The target is the Ras-associating domain of adenylate cyclase from Lachancea kluyveri.

Target sequence: RRYAIRIFNIDDTFTTLSCTPNTTLQDMMPQLKRKFNVGQGSYQVSLKVGKLSKILRPTAKPILIQRRLLLLNGYLKSDPL

Starting antibody Fv, with heavy (HC) and light (LC) chains each numbered sequentially: VH: EVQLVQSGAEVKKPGSSVKVSCKASGGSFEWSAFSWVRQAPGQGLEWMGGIIVFFDYPNYAQKFQGRVTITADESTSTAYMELSSLRSEDTAVYYCARKDFLSPDPPNSWGQGTLVTVSS VL: NFMLTQPHSVSESPGKTVTISCTRSSGSITSNYVYWYQQRPGSAPTTVIYRNTKRPSGVPDRFSGSIDSSSNSASLTISGLKTEDEADYYCQSYDSSINSNVFGGGTKLTVL

The two are predicted to dock like this:
């Protein structure tokens, strides 16, 4: 099944890509470079949730991470320890 | 089924540091939170801090801010707690506890404890 | 921030029922889940109740947890007491205002 995910540039513009739960950031990178019209080079994608941030590895699967963050958000609000 | 195995007992001099390990098996280490709880002889349980593994984001109780460092090593599935500038009142059993976020209804689990004795 | 107050000790005979209270000093007991831990002498704590009322696998159903909003407290009830239930019991909840976990002072249960 395909899902839509929104990826933001540093200037807060964004693009939406269609992917599956098994799609990695490495799989998405060529399309991201085209859609953001960026030049040659290495680029990183980070995840930000409030003050928390993480630079994601190329093997990261954004749809799975999104699902896991829903469970983590429940933990952070009411269910620590 | 999650198991937590902690490192062995330690005897330390005042002013030194101790680093206690907590090796996890079962569940998802990446999607876990670990807490460190200590218990001085004859006393109750005291939360020291914890870490959210995915974000590598520690949180410390105010009392220990500046003396405690909590880390996690995903490659070895091991959480660590390091307490510096040890004093005699730091003599305690140190426990790790773990919660796994993959289950919508996760109970927490506890390690067996690590006795740290601080004496001259 | 808040405190969790437990009785220092309780005692009861085998086969009877005991209730250990855990009273929250400020804010509502319902703001965060309450956990209960059993610690037998010389042993690590184990979780006997999580999320107010739930039992982990392996915990007998004679252990139950409850919440009373009117007294701003949680309770651990142990029915059909056995001598093996003799232990220290701690409640615990999360204080979101300081991002810290709070333990009650602990209750020593004696089974005569």
């Amino acid at each position: 099944r395909r899902y839509a995910i929104r990826i933001f540039n540093i200037d807060d513009t964004f693009t939406t890509l269609s992917c599956t739960p098994n799609t990695t950031l490495q799989d998405m990178m060529p399309q991201l470079k085209r859609k953001f019209n960026v030049g040659q080079g290495s680029y990183q994608v980070s995840l930000k949730v409030g003050k928390l941030s993480k630079i994601l590895r190329p093997t990261a699967k954004p749809i799975l991470i999104q699902r896991r963050l829903l469970l983590l958000n429940g933990y952070l609000k009411s269910d620590p320890l | 089924e999650v198991q937590l195995v902690q490192s062995g007992a330690e005897v330390k001099k005042p002013g030194s540091s101790v680093k206690v390990s907590c090796k996890a098996s079962g569940g998802s280490f990446e999607w876990s939170a670990f807490s460190w709880v200590r218990q001085a002889p004859g006393q109750g349980l005291e939360w020291m801090g914890g870490i959210i593994v995915f974000f590598d984001y520690p949180n410390y109780a105010q009392k220990f801010q500046g003396r405690v460092t909590i880390t996690a090593d995903e490659s070895t599935s091991t959480a660590y707690m390091e307490l510096s500038s040890l004093r005699s009142e730091d003599t305690a059993v140190y426990y790790c506890a773990r919660k796994d976020f993959l289950s919508p209804d996760p109970p927490n689990s506890w390690g067996q404890g690590t006795l740290v004795t601080v004496s001259s | 921030n808040f405190m969790l107050t437990q009785p220092h000790s309780v005692s009861e005979s085998p086969g009877k029922t005991v209730t250990i209270s855990c009273t929250r000093s400020s804010g509502s007991i319902t703001s965060n889940y309450v956990y209960w831990y059993q610690q037998r002498p010389g042993s690590a704590p184990t979780t006997v109740i999580y999320r107010n009322t739930k039992r982990p696998s392996g915990v007998p159903d004679r252990f139950s947890g409850s919440i009373d909003s009117s007294s701003n407290s949680a309770s651990l009830t142990i029915s059909g007491l056995k001598t093996e239930d003799e232990a220290d019991y701690y409640c615990q909840s999360y204080d979101s205002s300081i991002n810290s976990n709070v333990f009650g002072g602990g209750t020593k249960l004696t089974v005569l």

All structures and binding outcomes here are computed predictions, not measurements.

## Mutant 1: HC 33, LC 51 and 94

The predicted effect of HC A33W with LC R51K/Y94V is that binding gets neither stronger nor weaker. HC Ala33 has no steady contact, whereas tryptophan reaches target Tyr75, Leu76 and Leu81. LC Val94 still meets target Pro80, but LC Lys51 loses the arginine's salt bridge to target Asp79. Gains and losses may cancel, and the starting design remains the current lead.

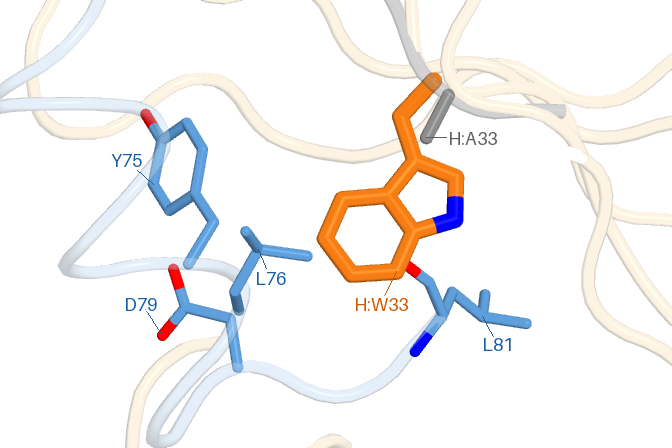
HC A33W beside target Tyr75, Leu76, Asp79 and Leu81, with the old side chain gray, the new one orange and target residues blue. Here and below, any dashes link polar atoms that lie close in one sampled model; a bond that most other predictions lack is treated as absent in the text.

## Mutant 2: LC 33

If we introduce LC Y33T, we expect steady binding. The tyrosine in CDR-L1 lies against target Ser78 and Asp79, while threonine hydrogen-bonds to Asp79 instead. On this polar stretch the trade seems even, and the mutation is not kept.

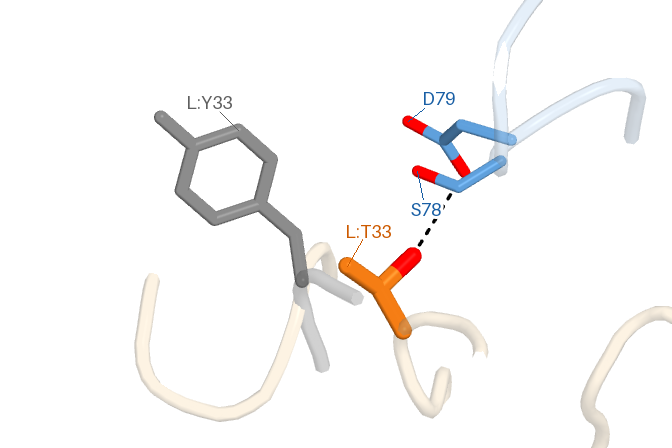
LC Y33T beside target Ser78 and Asp79.

## Mutant 3: HC 99, 101 and 108

In the HC K99L/F101P/N108L mutant, predicted recognition of the target is intact. Within CDR-H3, HC Leu99 stays against target Tyr75 and Leu81 but gives up the lysine's backbone hydrogen bonds and its salt bridge to Asp79. HC Pro101 still covers target Leu72 and Tyr75. HC Leu108 loses a hydrogen bond to the backbone of target Leu81, which HC Ser35 and Trp47 now engage, perhaps in compensation. The current lead stands.

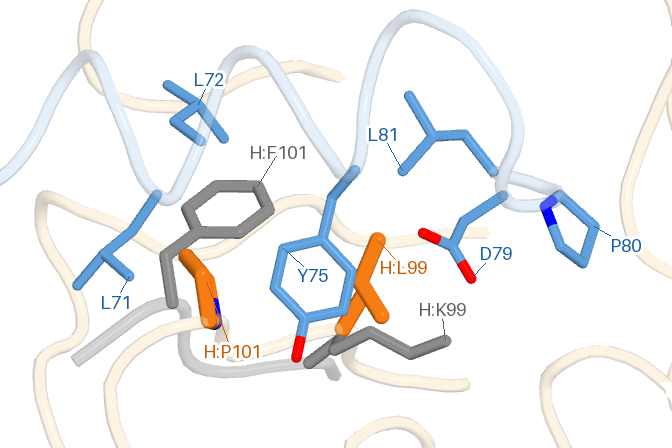
HC K99L/F101P beside target Leu71, Leu72, Tyr75, Asp79, Pro80 and Leu81.

## Mutant 4: HC 55

For HC F55W, predicted binding to the target is higher. This CDR-H2 residue sits where the target's strands meet its helix, among Leu47, Val49, Leu52, Ser53, Lys54 and Leu69. Tryptophan keeps these neighbours and loses target Leu72, so the benefit probably comes from a broader ring filling a largely hydrophobic site. This becomes the current lead.

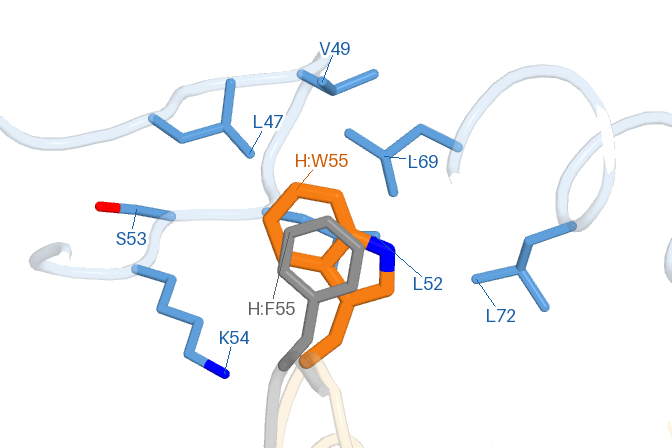
HC F55W among target Leu47, Val49, Leu52, Leu69 and Leu72.

## Mutant 5: LC 101

The predicted effect of LC N101D is stronger binding. The asparagine in CDR-L3 simply rests against target Leu81. Aspartate also reaches Pro80 and hydrogen-bonds to the Leu81 backbone. Nearby, HC Ser35 and LC Tyr33 gain hydrogen bonds to the target backbone, suggesting that the target's tail is better seated. The mutation is carried forward.

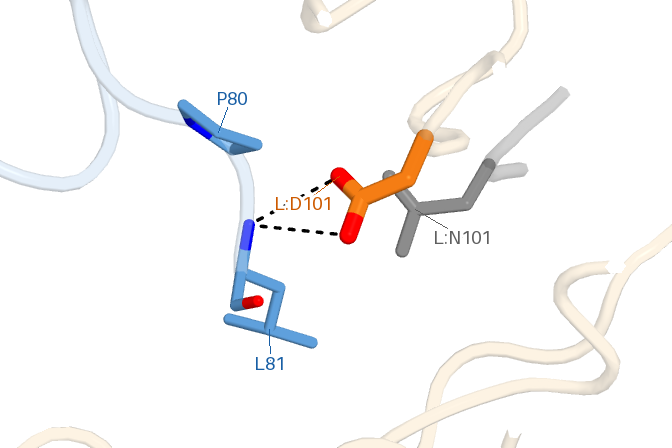
LC N101D beside target Pro80 and Leu81.

## Mutant 6: HC 55 revisited

If we introduce HC W55F, we expect looser binding. Phenylalanine regains target Leu72 but no longer reaches Leu47, Ser53 or Lys54. That supports the idea that this site prefers the larger ring, and the tryptophan stays.

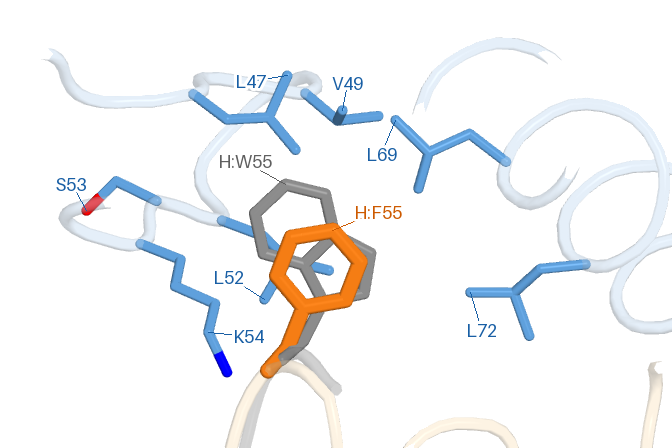
HC W55F among target Leu47, Val49, Leu52, Ser53, Lys54, Leu69 and Leu72.

## Mutant 7: HC 102

In the HC L102Y mutant, modelled recognition is poorer. Both side chains lie against Arg68 on the target helix. Some contacts appear elsewhere, while HC Glu30 loses a salt bridge to target Lys54, but the local contacts do not explain the decline. Leucine is retained.

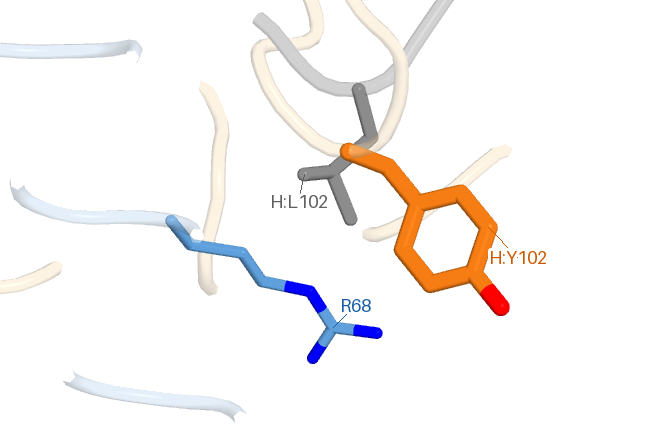
HC L102Y beside target Arg68.

## Mutant 8: HC 52 and 106, LC 33

For HC I52L/P106I with LC Y33N, predicted binding is much lower, and the pose shifts. HC Ile52 rests on target Leu72 and Leu76, whereas leucine only grazes Leu72. HC Ile106 loses the proline's contact with target Tyr75, and LC Asn33 hydrogen-bonds along target Lys77 to Asp79. Altered branching at HC 52 may spoil the fit to the helix, though this mutant cannot separate the three mutations. The set is dropped.

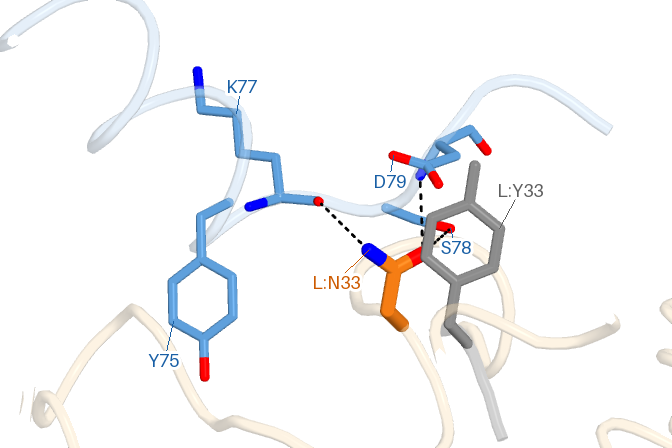
LC Y33N beside target Tyr75, Lys77, Ser78 and Asp79.

## Mutant 9: LC 51

The expected effect of LC R51W is far weaker binding. The CDR-L2 arginine pairs with target Asp79, while tryptophan lies against Tyr75, and some heavy-chain contacts with target Leu72 and Leu81 disappear. Mutant 1 also loses this salt bridge, alongside other changes and without net cost, so the ring's bulk may matter as much as the missing charge. Arginine stays.

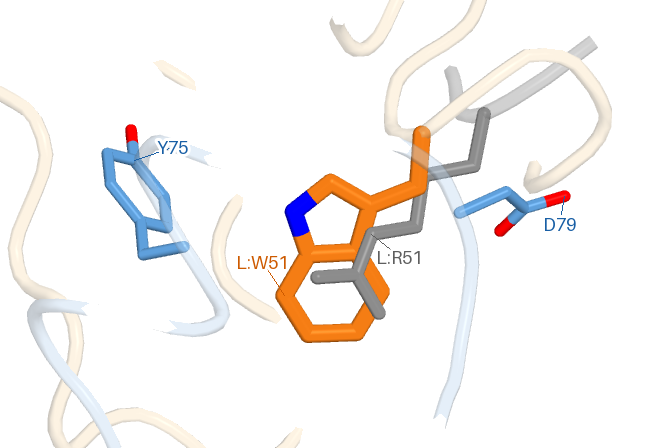
LC R51W beside target Tyr75 and Asp79.

## Mutant 10: HC 57, LC 33 and 94

If we introduce HC Y57S with LC Y33N/Y94S, we expect slightly tighter binding. HC Ser57 nearly lets go of target Leu52, and LC Ser94 keeps target Pro80 but loses Asp79. LC Asn33 preserves the backbone hydrogen bond with target Ser78 and adds hydrogen bonds to Ser78 and Asp79. Small polar groups plausibly suit this edge of the interface, but no single mutation can be credited. All three enter the current lead.

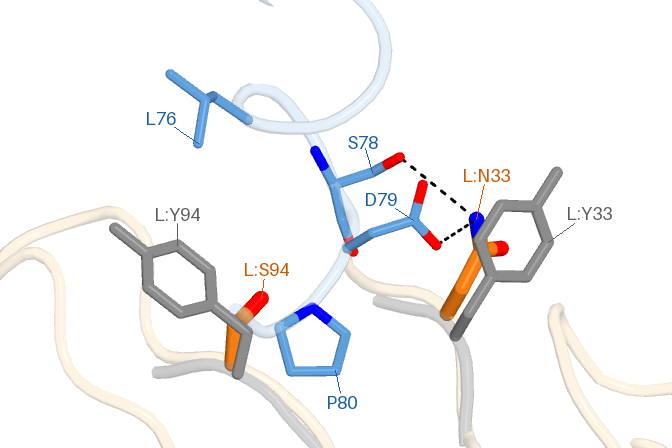
LC Y33N/Y94S beside target Leu76, Ser78, Asp79 and Pro80.

## Mutant 11: LC 33 revisited

In the LC N33Y mutant, predicted recognition is essentially unchanged. Tyrosine replaces the asparagine's extra hydrogen bonds with packing against target Ser78 and Asp79, and the backbone-to-backbone bond survives. Asparagine alone is therefore unlikely to explain the previous gain, although it stays in the current lead.

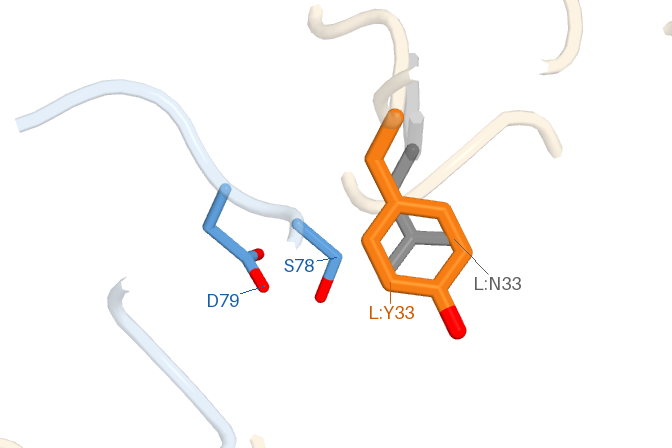
LC N33Y beside target Ser78 and Asp79.

## Mutant 12: HC 55 and 99

For HC W55F/K99D, computed binding is much lower, and the complex is too uncertain to read new contacts from. In the current lead, HC Trp55 fills the hydrophobic site, while HC Lys99 lies on target Tyr75 and hydrogen-bonds to the Pro80 backbone. HC W55F is already unfavorable alone, and a new carboxylate near target Asp79 may add repulsion. Neither is kept.

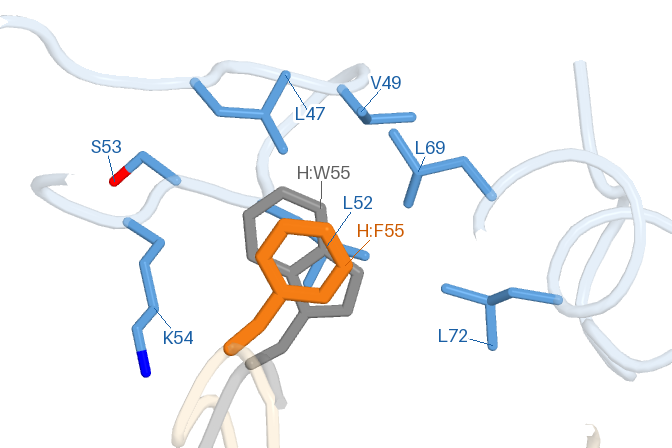
HC W55F with target Leu47, Val49, Leu52, Leu69 and Leu72.

## Mutant 13: HC 106 and 108

The predicted effect of HC P106I/N108A is slightly stronger binding. HC Pro106 touches target Tyr75 and HC Asn108 only brushes Leu81, and neither replacement makes a lasting contact. HC Phe101 now reaches target Leu76, so CDR-H3 may settle differently, but the contacts offer no clear explanation. Both mutations are kept. With HC P106I and LC Y33N now both tolerated, HC I52L becomes the main suspect in mutant 8.

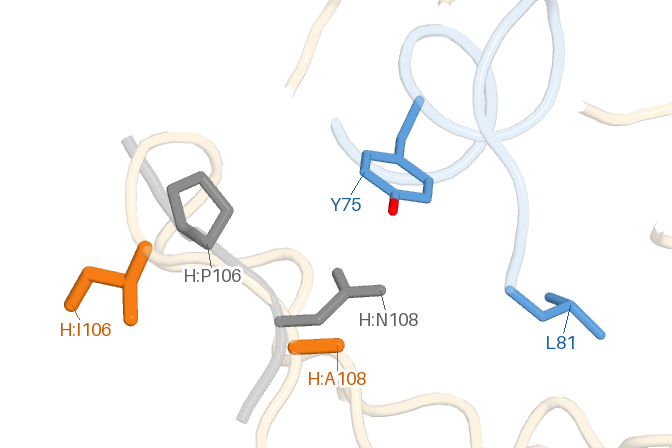
HC P106I/N108A with target Tyr75 and Leu81.

## Mutant 14: HC 101

If we introduce HC F101D, we expect far looser binding, and no reliable placement of the antibody emerges. The phenylalanine covers Leu72, Tyr75 and Leu76 on the target helix. Aspartate would presumably remove that packing and put a charge against a nonpolar surface. The current lead is unchanged.

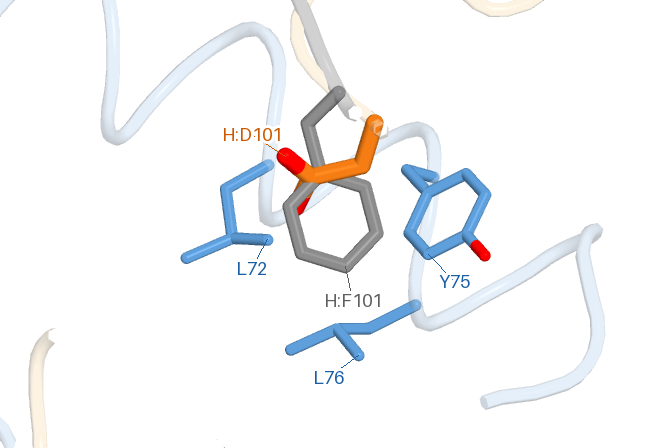
HC F101D with target Leu72, Tyr75 and Leu76.

## The best design and what the target wants

The best design comes from mutant 13 and carries HC F55W/Y57S/P106I/N108A and LC Y33N/Y94S/N101D. Its complex is confidently modelled, and its predicted binding is far better than that of the start.

Final sequence: VH: EVQLVQSGAEVKKPGSSVKVSCKASGGSFEWSAFSWVRQAPGQGLEWMGGIIVFWDSPNYAQKFQGRVTITADESTSTAYMELSSLRSEDTAVYYCARKDFLSPDIPASWGQGTLVTVSS VL: NFMLTQPHSVSESPGKTVTISCTRSSGSITSNNVYWYQQRPGSAPTTVIYRNTKRPSGVPDRFSGSIDSSSNSASLTISGLKTEDEADYYCQSSDSSINSDVFGGGTKLTVL

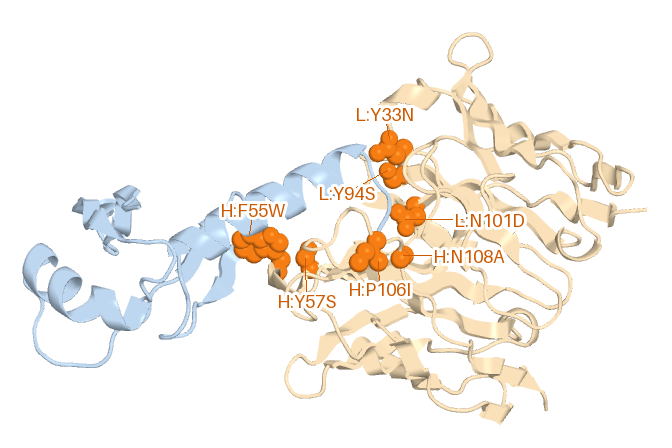
The whole final complex, with the target pale blue, the binder pale orange and side chains that differ from the start as orange spheres.

The predictions favor a heavy chain that covers the target's helix and adjoining strands with hydrophobic side chains. That means tryptophan over phenylalanine at HC 55, leucine over tyrosine at HC 102, probably isoleucine at HC 52, and a nonpolar residue such as phenylalanine at HC 101. HC Trp31 and Phe54 share this surface but are untested.

Around the target's tail, they favor polar partners: LC Asp101 at Pro80 and Leu81, and LC Arg51 at Asp79. LC 33 is permissive, accepting tyrosine, threonine or asparagine, and HC 106 and 108 need no direct contact. They argue against aspartate at HC 101 and probably at HC 99, and against a bulky tryptophan at LC 51.